Side-chain choices for a nanobody against a Burkholderiales thioesterase

The nanobody covers a patch of this Burkholderiales thioesterase made of one face of a helix, neighboring beta strands and the loops that adjoin them. All structures and binding effects described here are predicted by computation, and none is measured in a lab.

Target sequence: MRIEIPEQKKFVHEMCMPIRWGDMDAYGHVNNTVYFRYMEQARVEWITSLGYSVAPGDESMLMMNGFCNFHQQLTYPGELILKTYIGNIGRSSLDVFTTMALTTEPDTMAAVGGATMVWVDLKSGKSLPWPDHVLSKLQ

Starting nanobody: QLQLVESGGGLVQAGGSMRLSCAASGSISSSLMGWHRQAPGKQRELVAAINFVFITYDDSVKGRFTISRDNTKNTVYLQMNSLKVEDTAVYYCARITAAGQELQYYWGQGTQVTVSS

The predicted pose of the binder on its target:
């Protein structure tokens, strides 16, 4: 299955991070699982930048899935630029997309990926509509 | 597979304080992490949860308990103050994930907290 990043999406955040020597595996390239850690870091930095401190009631946001299309092997040393987008905004879910490139080649994608985030009630385990104040902050 | 190990439980007098720790074997920075408790003969219940900057408390512990985490140590904490006998339970750390319309819980082994009057 091929997963495409939608054309309709909103840019929300960018960051840079170094490739660490320890990110590489025995084959001499950044291990594919580490790409997910880079995307995870980008999501954390984005959400933290929004300044939220308390969720209403017994509700929270969960990641439901994740994918990554690997276009380019990465090696130490290097520096990445990661750009975060949102799209496919539904009643209780939205998609978060991440592009990553070397800062020396910012227009050449090393990878593109994404995740679906859902809003849930922690006691019932059921999805709930986004609270308006949360959704307005994510956009 | 993420492994979770709780520590810090024990015996404490009512009105006292205790801090529980949950060490994870991997990153928890983007995970929904929770503390739950189960008293004898009762169902396991949510105490507190943390995901990114979202923090949730059960009403029975608001103002007395504080959840926090240190992502550099992959550790979640539960600071418990003004403890009551009713807080006596086994406390479990969990990673909580969505699977369709249901939550899935990956539990630690639990740590006993006993509050004496």
């Amino acid at each position: 299955m091929r997963i495409e990043i939608p054309e309709q999406k909103k840019f929300v955040h960018e960051m840079c991070m170094p490739i660490r020597w320890g990110d590489m595996d025995a084959y001499g390239h950044v291990n594919n699982t580490v790409y997910f850690r880079y995307m995870e870091q980008a999501r954390v930095e984005w959400i933290t930048s929004l300044g939220y401190s308390v969720a209403p009631g017994d509700e929270s946001m969960l990641m439901m899935n994740g994918f990554c299309n690997f276009h380019q092997q990465l090696t130490y040393p290097g520096e990445l630029i990661l750009k975060t987008y949102i799209g496919n905004i539904g009643r209780s879910s939205l998609d978060v997309f991440t592009t990553m490139a070397l800062t020396t080649e910012p227009d050449t994608m090393a990878a593109v990926g994404g995740a679906t985030m859902v809003w849930v009630d922690l006691k019932s385990g059921k999805s709930l509509p986004w609270p308006d104040h949360v959704l307005s902050k994510l956009q | 597979q993420l492994q979770l190990v709780e520590s810090g439980g024990g015996l404490v007098q009512a009105g006292g304080s205790m801090r529980l720790s949950c060490a994870a074997s991997g990153s928890i920075s983007s995970s929904l992490m929770g503390w739950h408790r189960q008293a004898p003969g009762k169902q396991r219940e949510l105490v507190a949860a943390i995901n990114f900057v979202f923090i949730t408390y059960d009403d029975s512990v608001k103002g007395r308990f504080t959840i926090s985490r240190d992502n550099t140590k992959n550790t979640v904490y539960l600071q418990m103050n003004s403890l009551k006998v009713e807080d006596t339970a086994v406390y479990y750390c969990a990673r909580i994930t969505a699977a369709g319309q249901e939550l899935q819980y990956y539990w630690g082994q639990g740590t006993q907290v006993t509050v004496s009057s």

Numbering runs sequentially along each chain, not by an antibody scheme. Each round edits the reference, meaning the best design so far, and is compared with it.

Round 1 tries Ile55→Thr in CDR2. The starting nanobody has no reliable placement on the target, so Ile55 has no assignable partners. The variant ranks about the same and is not kept. Its placement is just as uncertain, leaving no contacts to interpret.

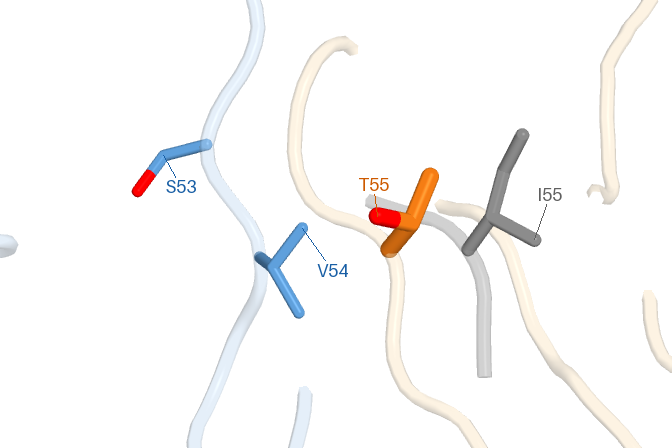
Ile55→Thr near target Ser53 and Val54, with the old side chain gray, the new one orange and target residues blue. In every panel, a dashed line is a polar contact in that particular model; some don't hold up in repeat predictions, and the text doesn't count them.

Round 2 combines Val53→Asp + Tyr105→Arg, in CDR2 and CDR3, where the old contacts are likewise unknown. The pair ranks worse, and the binding mode stays unresolved. Burying either new charge could be costly, but the two effects cannot be separated.

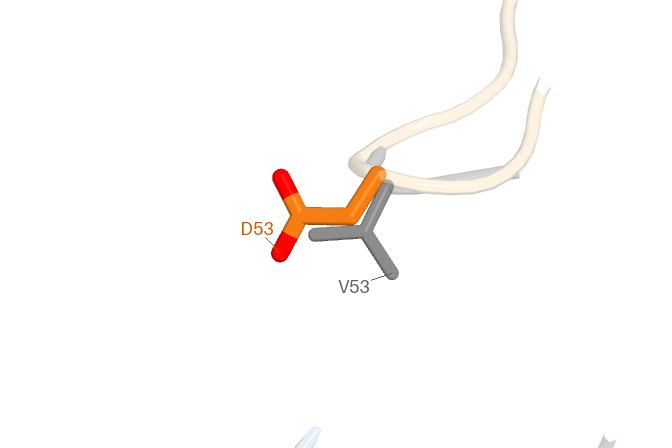
Val53→Asp, with the old binder overlaid on the new pose and no target residue close enough to draw.

Round 3 makes Val53→Ile alone, again on the unplaced starting design. The predicted effect is positive, and this becomes the reference. The nanobody now settles with Ile53 against target Ile47, Leu50, Met61 and Lys137, its backbone hydrogen-bonded to that of target Ser53. The extra carbon probably helps it fit this largely hydrophobic patch.

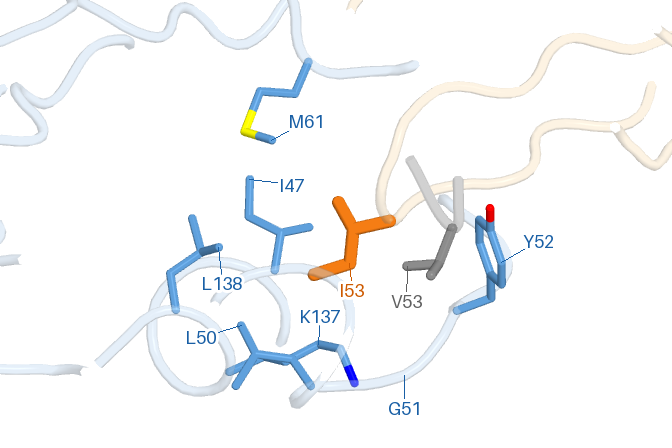
Val53→Ile among target Ile47, Leu50, Met61 and Lys137.

Round 4 applies Ile55→Thr to the new reference, where Ile55 rests on target Tyr52 and pairs its backbone with target Ser53 and Ala55. This time the edit ranks worse. The placement becomes uncertain, perhaps because this segment prefers a nonpolar side chain to threonine's hydroxyl.

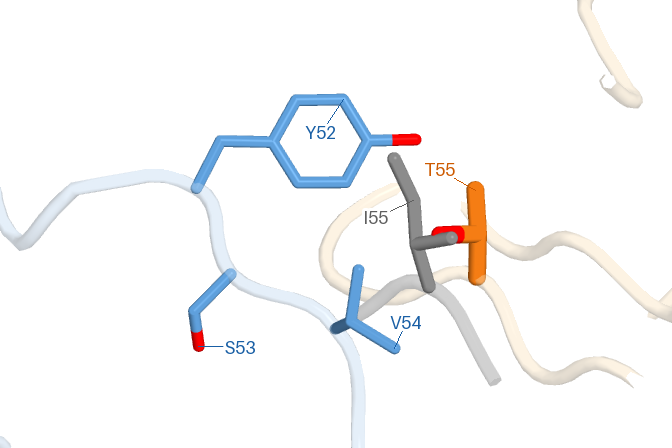
Ile55→Thr beside target Tyr52, Ser53 and Val54.

Round 5 tests Ala49→Met at the start of CDR2, where alanine only grazes target Leu122. It is computed to be strongly unfavorable. No dependable binding mode remains, which suggests there is little room for a long side chain.

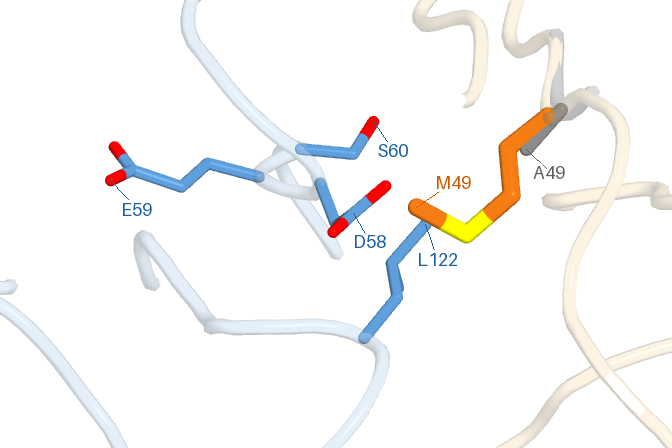
Ala49→Met overlaid on the earlier pose, with target Asp58, Glu59, Ser60 and Leu122.

Round 6 makes Ala98→Phe in CDR3, where alanine just reaches target Leu62. It ranks better and is carried forward. The ring lies against target Leu62, Met64, Val118 and Val120. Covering these greasy strand residues apparently outweighs the loss of a hydrogen bond from binder Tyr105 to the backbone of target Leu122.

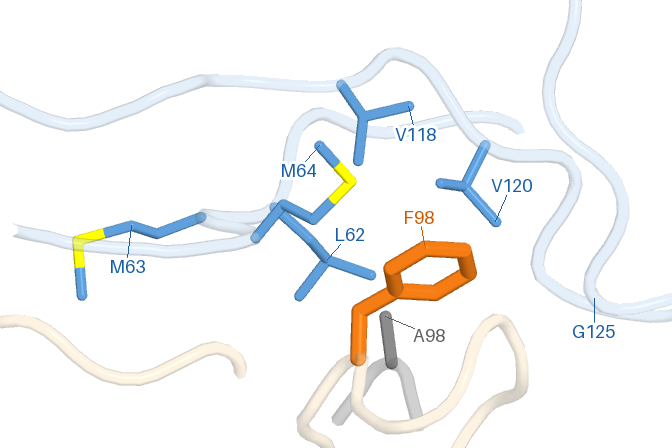
Ala98→Phe with target Leu62, Met64, Val118 and Val120.

Round 7 tries Ala49→Ile, with the alanine still in light contact with target Leu122. The variant ranks far worse and cannot be placed reliably. Branched bulk seems no easier to accommodate than flexible methionine, although both are hydrophobic.

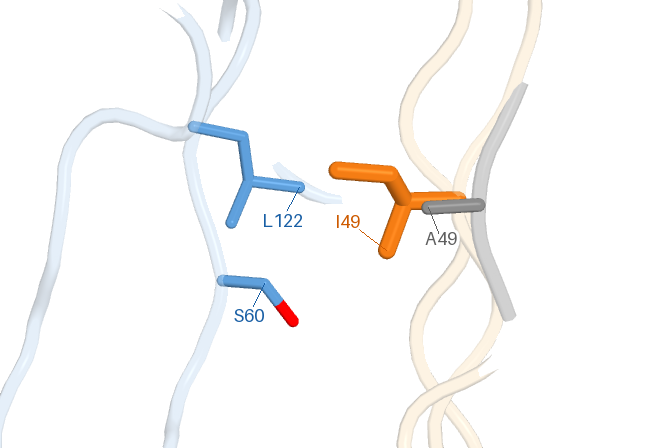
Ala49→Ile overlaid on the earlier pose, with target Ser60 and Leu122.

Round 8 introduces Ile55→Pro, replacing a residue whose backbone hydrogen-bonds to target Ser53 and Ala55. The edit is computed to be favorable and joins the reference. Proline itself holds no consistent contact here, but binder Phe52 gains target Met117, Phe54 gains Ser60 and Phe98 gains Ser127. Meanwhile, binder Ser30, Leu32 and Ile53 lose packing against target Glu40, Leu122 and Leu50, respectively. Unlike threonine, proline is nonpolar and restricts the backbone, so it may help by shaping CDR2.

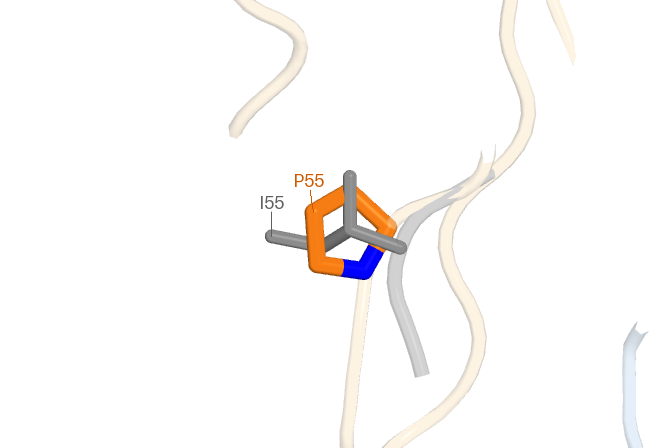
Ile55→Pro, with the old binder overlaid on the new pose and no target residue within drawing range.

Round 9 tests Leu103→Asp in CDR3. The leucine sits against target Val120, Leu122 and Gly125, and shares a backbone hydrogen bond with that glycine. The predicted effect is strongly negative. The complex loses its defined arrangement, plausibly because a carboxylate must shed water here without finding a compensating partner.

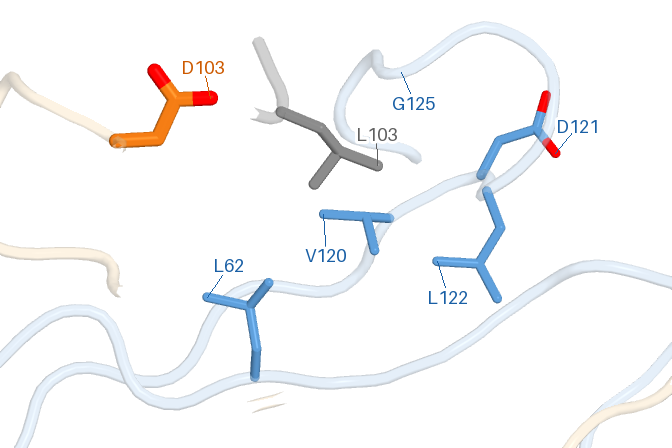
Leu103→Asp overlaid on the earlier pose, with target Leu62, Val120, Leu122 and Gly125.

Round 10 makes Ile96→Gln, at a CDR3 residue that merely brushes target Leu62. It ranks far worse, with no trustworthy placement. So slight a contact does not explain the drop, but isoleucine may support the loop from within.

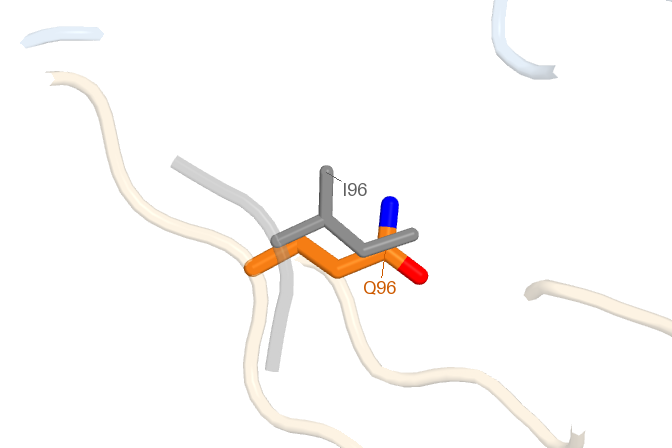
Ile96→Gln, with no target residue near enough to show.

Round 11 tries Ala49→Trp, replacing the methyl group at the edge of target Leu122. The result is computed to be strongly unfavorable. Tryptophan does hydrogen-bond to the backbone of target Gly57 and lean on target Asp58 and Leu122. Elsewhere, binder Leu32 gains target Leu122, and binder Ile53 and Phe54 gain Thr48, but binder Leu46 leaves target Leu122 and Lys123, and Ile53 leaves Ile47. The bulk probably pushes the nanobody into a poorer fit despite the new contacts.

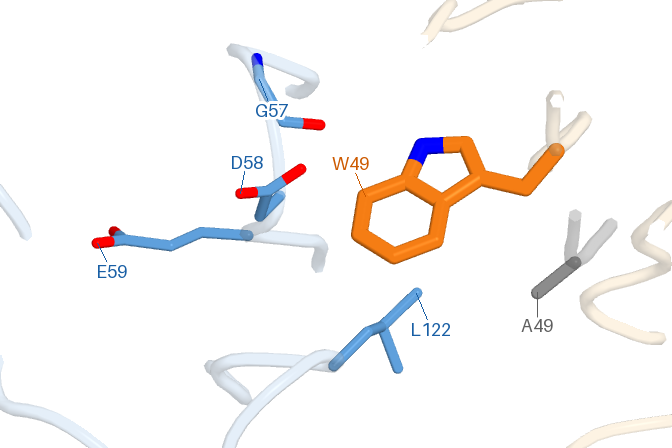
Ala49→Trp beside target Gly57, Asp58, Glu59 and Leu122.

Round 12 tests Ile96→Lys, where the isoleucine has only its marginal contact with target Leu62. The predicted effect is strongly negative, and the binding mode becomes unclear. Together with glutamine, this points to a need for hydrophobic character that the target contacts alone do not reveal.

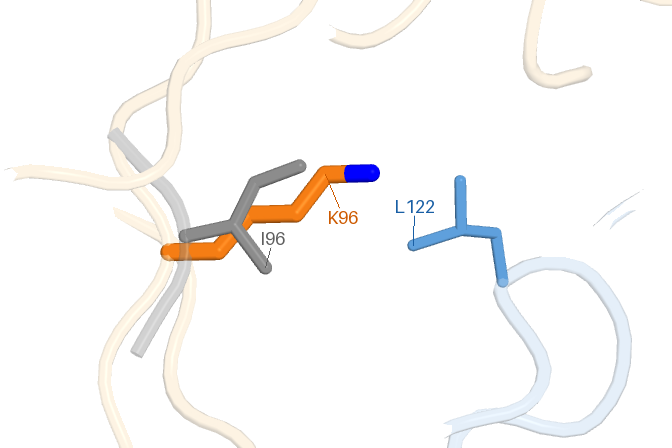
Ile96→Lys overlaid on the earlier pose, with target Leu122.

Round 13 makes Leu103→Tyr, at the leucine nestled among target Val120, Leu122 and Gly125. This ranks far worse and yields no settled complex. Tyrosine is probably too large or too polar at its tip. With aspartate also unfavorable, the site seems to select for both shape and hydrophobicity.

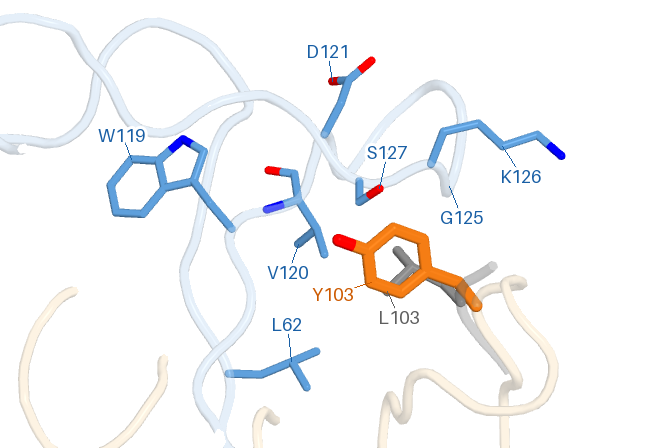
Leu103→Tyr overlaid on the earlier pose, with target Leu62, Val120, Gly125 and Ser127.

Round 14 combines Ile53→Val + Glu102→Gln. Binder Ile53 touches target Ile47, while Glu102 in CDR3 forms a salt bridge with target Lys126. The pair ranks better, and both edits are kept. Valine retains the Ile47 contact. Glutamine hydrogen-bonds to target Lys126 and the backbones of Ser124 and Gly125, and lies along Gly125 and Lys126. An amide can both donate and accept hydrogen bonds, which may suit this loop, though neither edit can be credited alone.

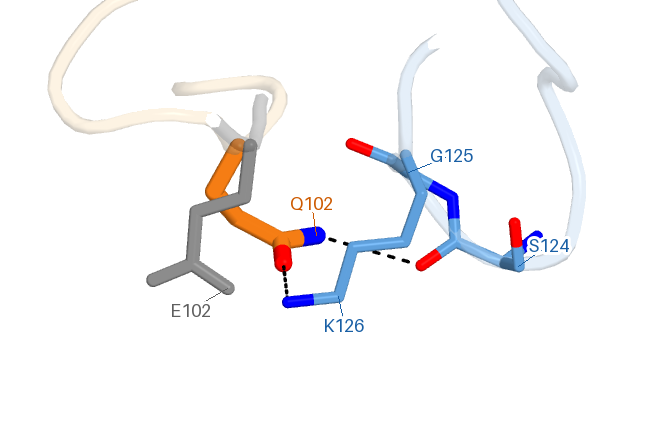
Glu102→Gln with target Ser124, Gly125 and Lys126.

Round 15 tries Tyr105→Ala in CDR3, where the ring only skims target Leu122. The edit is computed to be strongly unfavorable, and the nanobody no longer has a clear placement. Direct contact does not account for this, so the ring may be bracing CDR3.

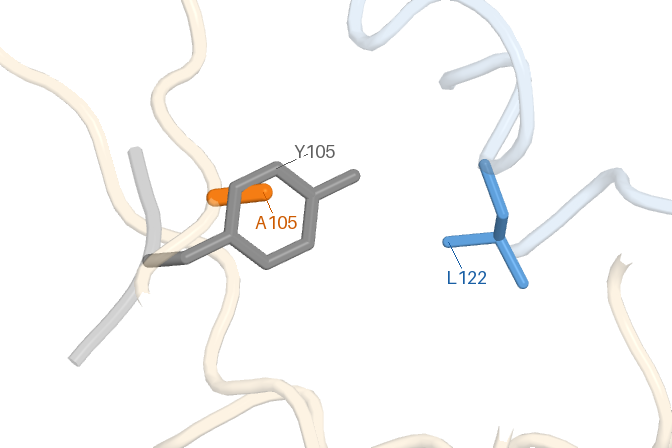
Tyr105→Ala near target Leu122.

Round 16 makes Asn51→Ser in CDR2. The asparagine hydrogen-bonds to target Ser60 and the backbone of Met61. The variant ranks far worse. Serine hardly reaches either residue, and is probably too short to keep those bonds. Binder Phe54 also trades target Ser60 for Ile47, while binder Val53 loses target Ile47 and binder Leu46 loses target Lys123.

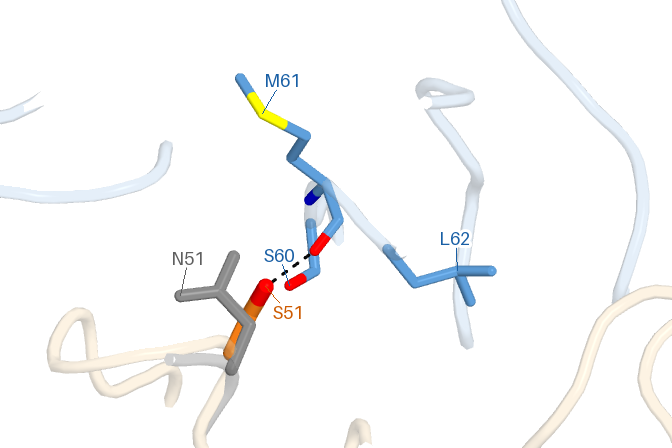
Asn51→Ser beside target Ser60, Met61 and Leu62.

The best design is the reference from round 14. It carries Ile55→Pro + Ala98→Phe + Glu102→Gln, with position 53 back at valine. It ranks far better than the start and has a confidently predicted interface.

Final nanobody: QLQLVESGGGLVQAGGSMRLSCAASGSISSSLMGWHRQAPGKQRELVAAINFVFPTYDDSVKGRFTISRDNTKNTVYLQMNSLKVEDTAVYYCARITFAGQQLQYYWGQGTQVTVSS

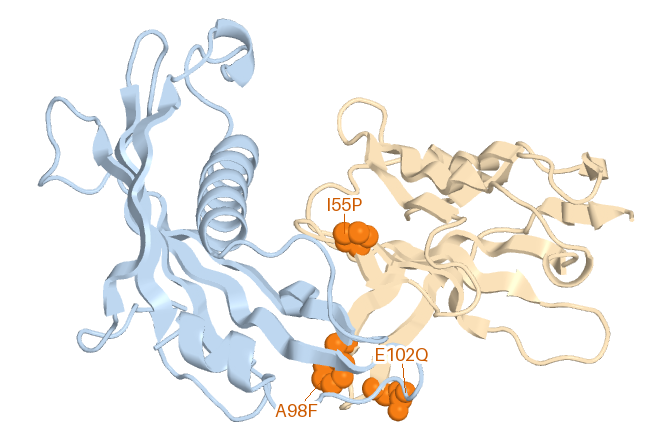
The whole final complex, with the target pale blue, the binder pale orange and side chains that differ from the start as orange spheres.

Against this target, the predictions favor hydrophobic cover for the strands: an aromatic ring at binder position 98 over target Leu62, Met64, Val118 and Val120, and leucine at 103 against target Val120 and Leu122. They also favor amides that reach the target backbone, namely Asn51 and, less certainly because it arrives in a pair, Gln102.

In CDR2, the predictions favor proline at 55, whose backbone hydrogen-bonds to target Ala55 in the final model, and an aliphatic residue at 53 facing target Ile47. Isoleucine ranks better there in the starting background, while valine serves in the final one. Several unedited binder residues complete the modelled interface, though their importance is untested. Ser29 and Ser30 hydrogen-bond to target Glu40, Phe52 covers target Val44 and Ile47, Phe54 meets target Met61 and Trp119, and binder Asp58 forms a salt bridge with target Lys123 despite lying near the target's own Asp58.

The predictions argue against bulk at binder position 49, a shorter side chain at 51, threonine at 55, polar or charged residues at 96, aspartate or tyrosine at 103, and trimming 105 to alanine. They favor keeping Ala49, Ile96 and Tyr105 even though these scarcely contact the target.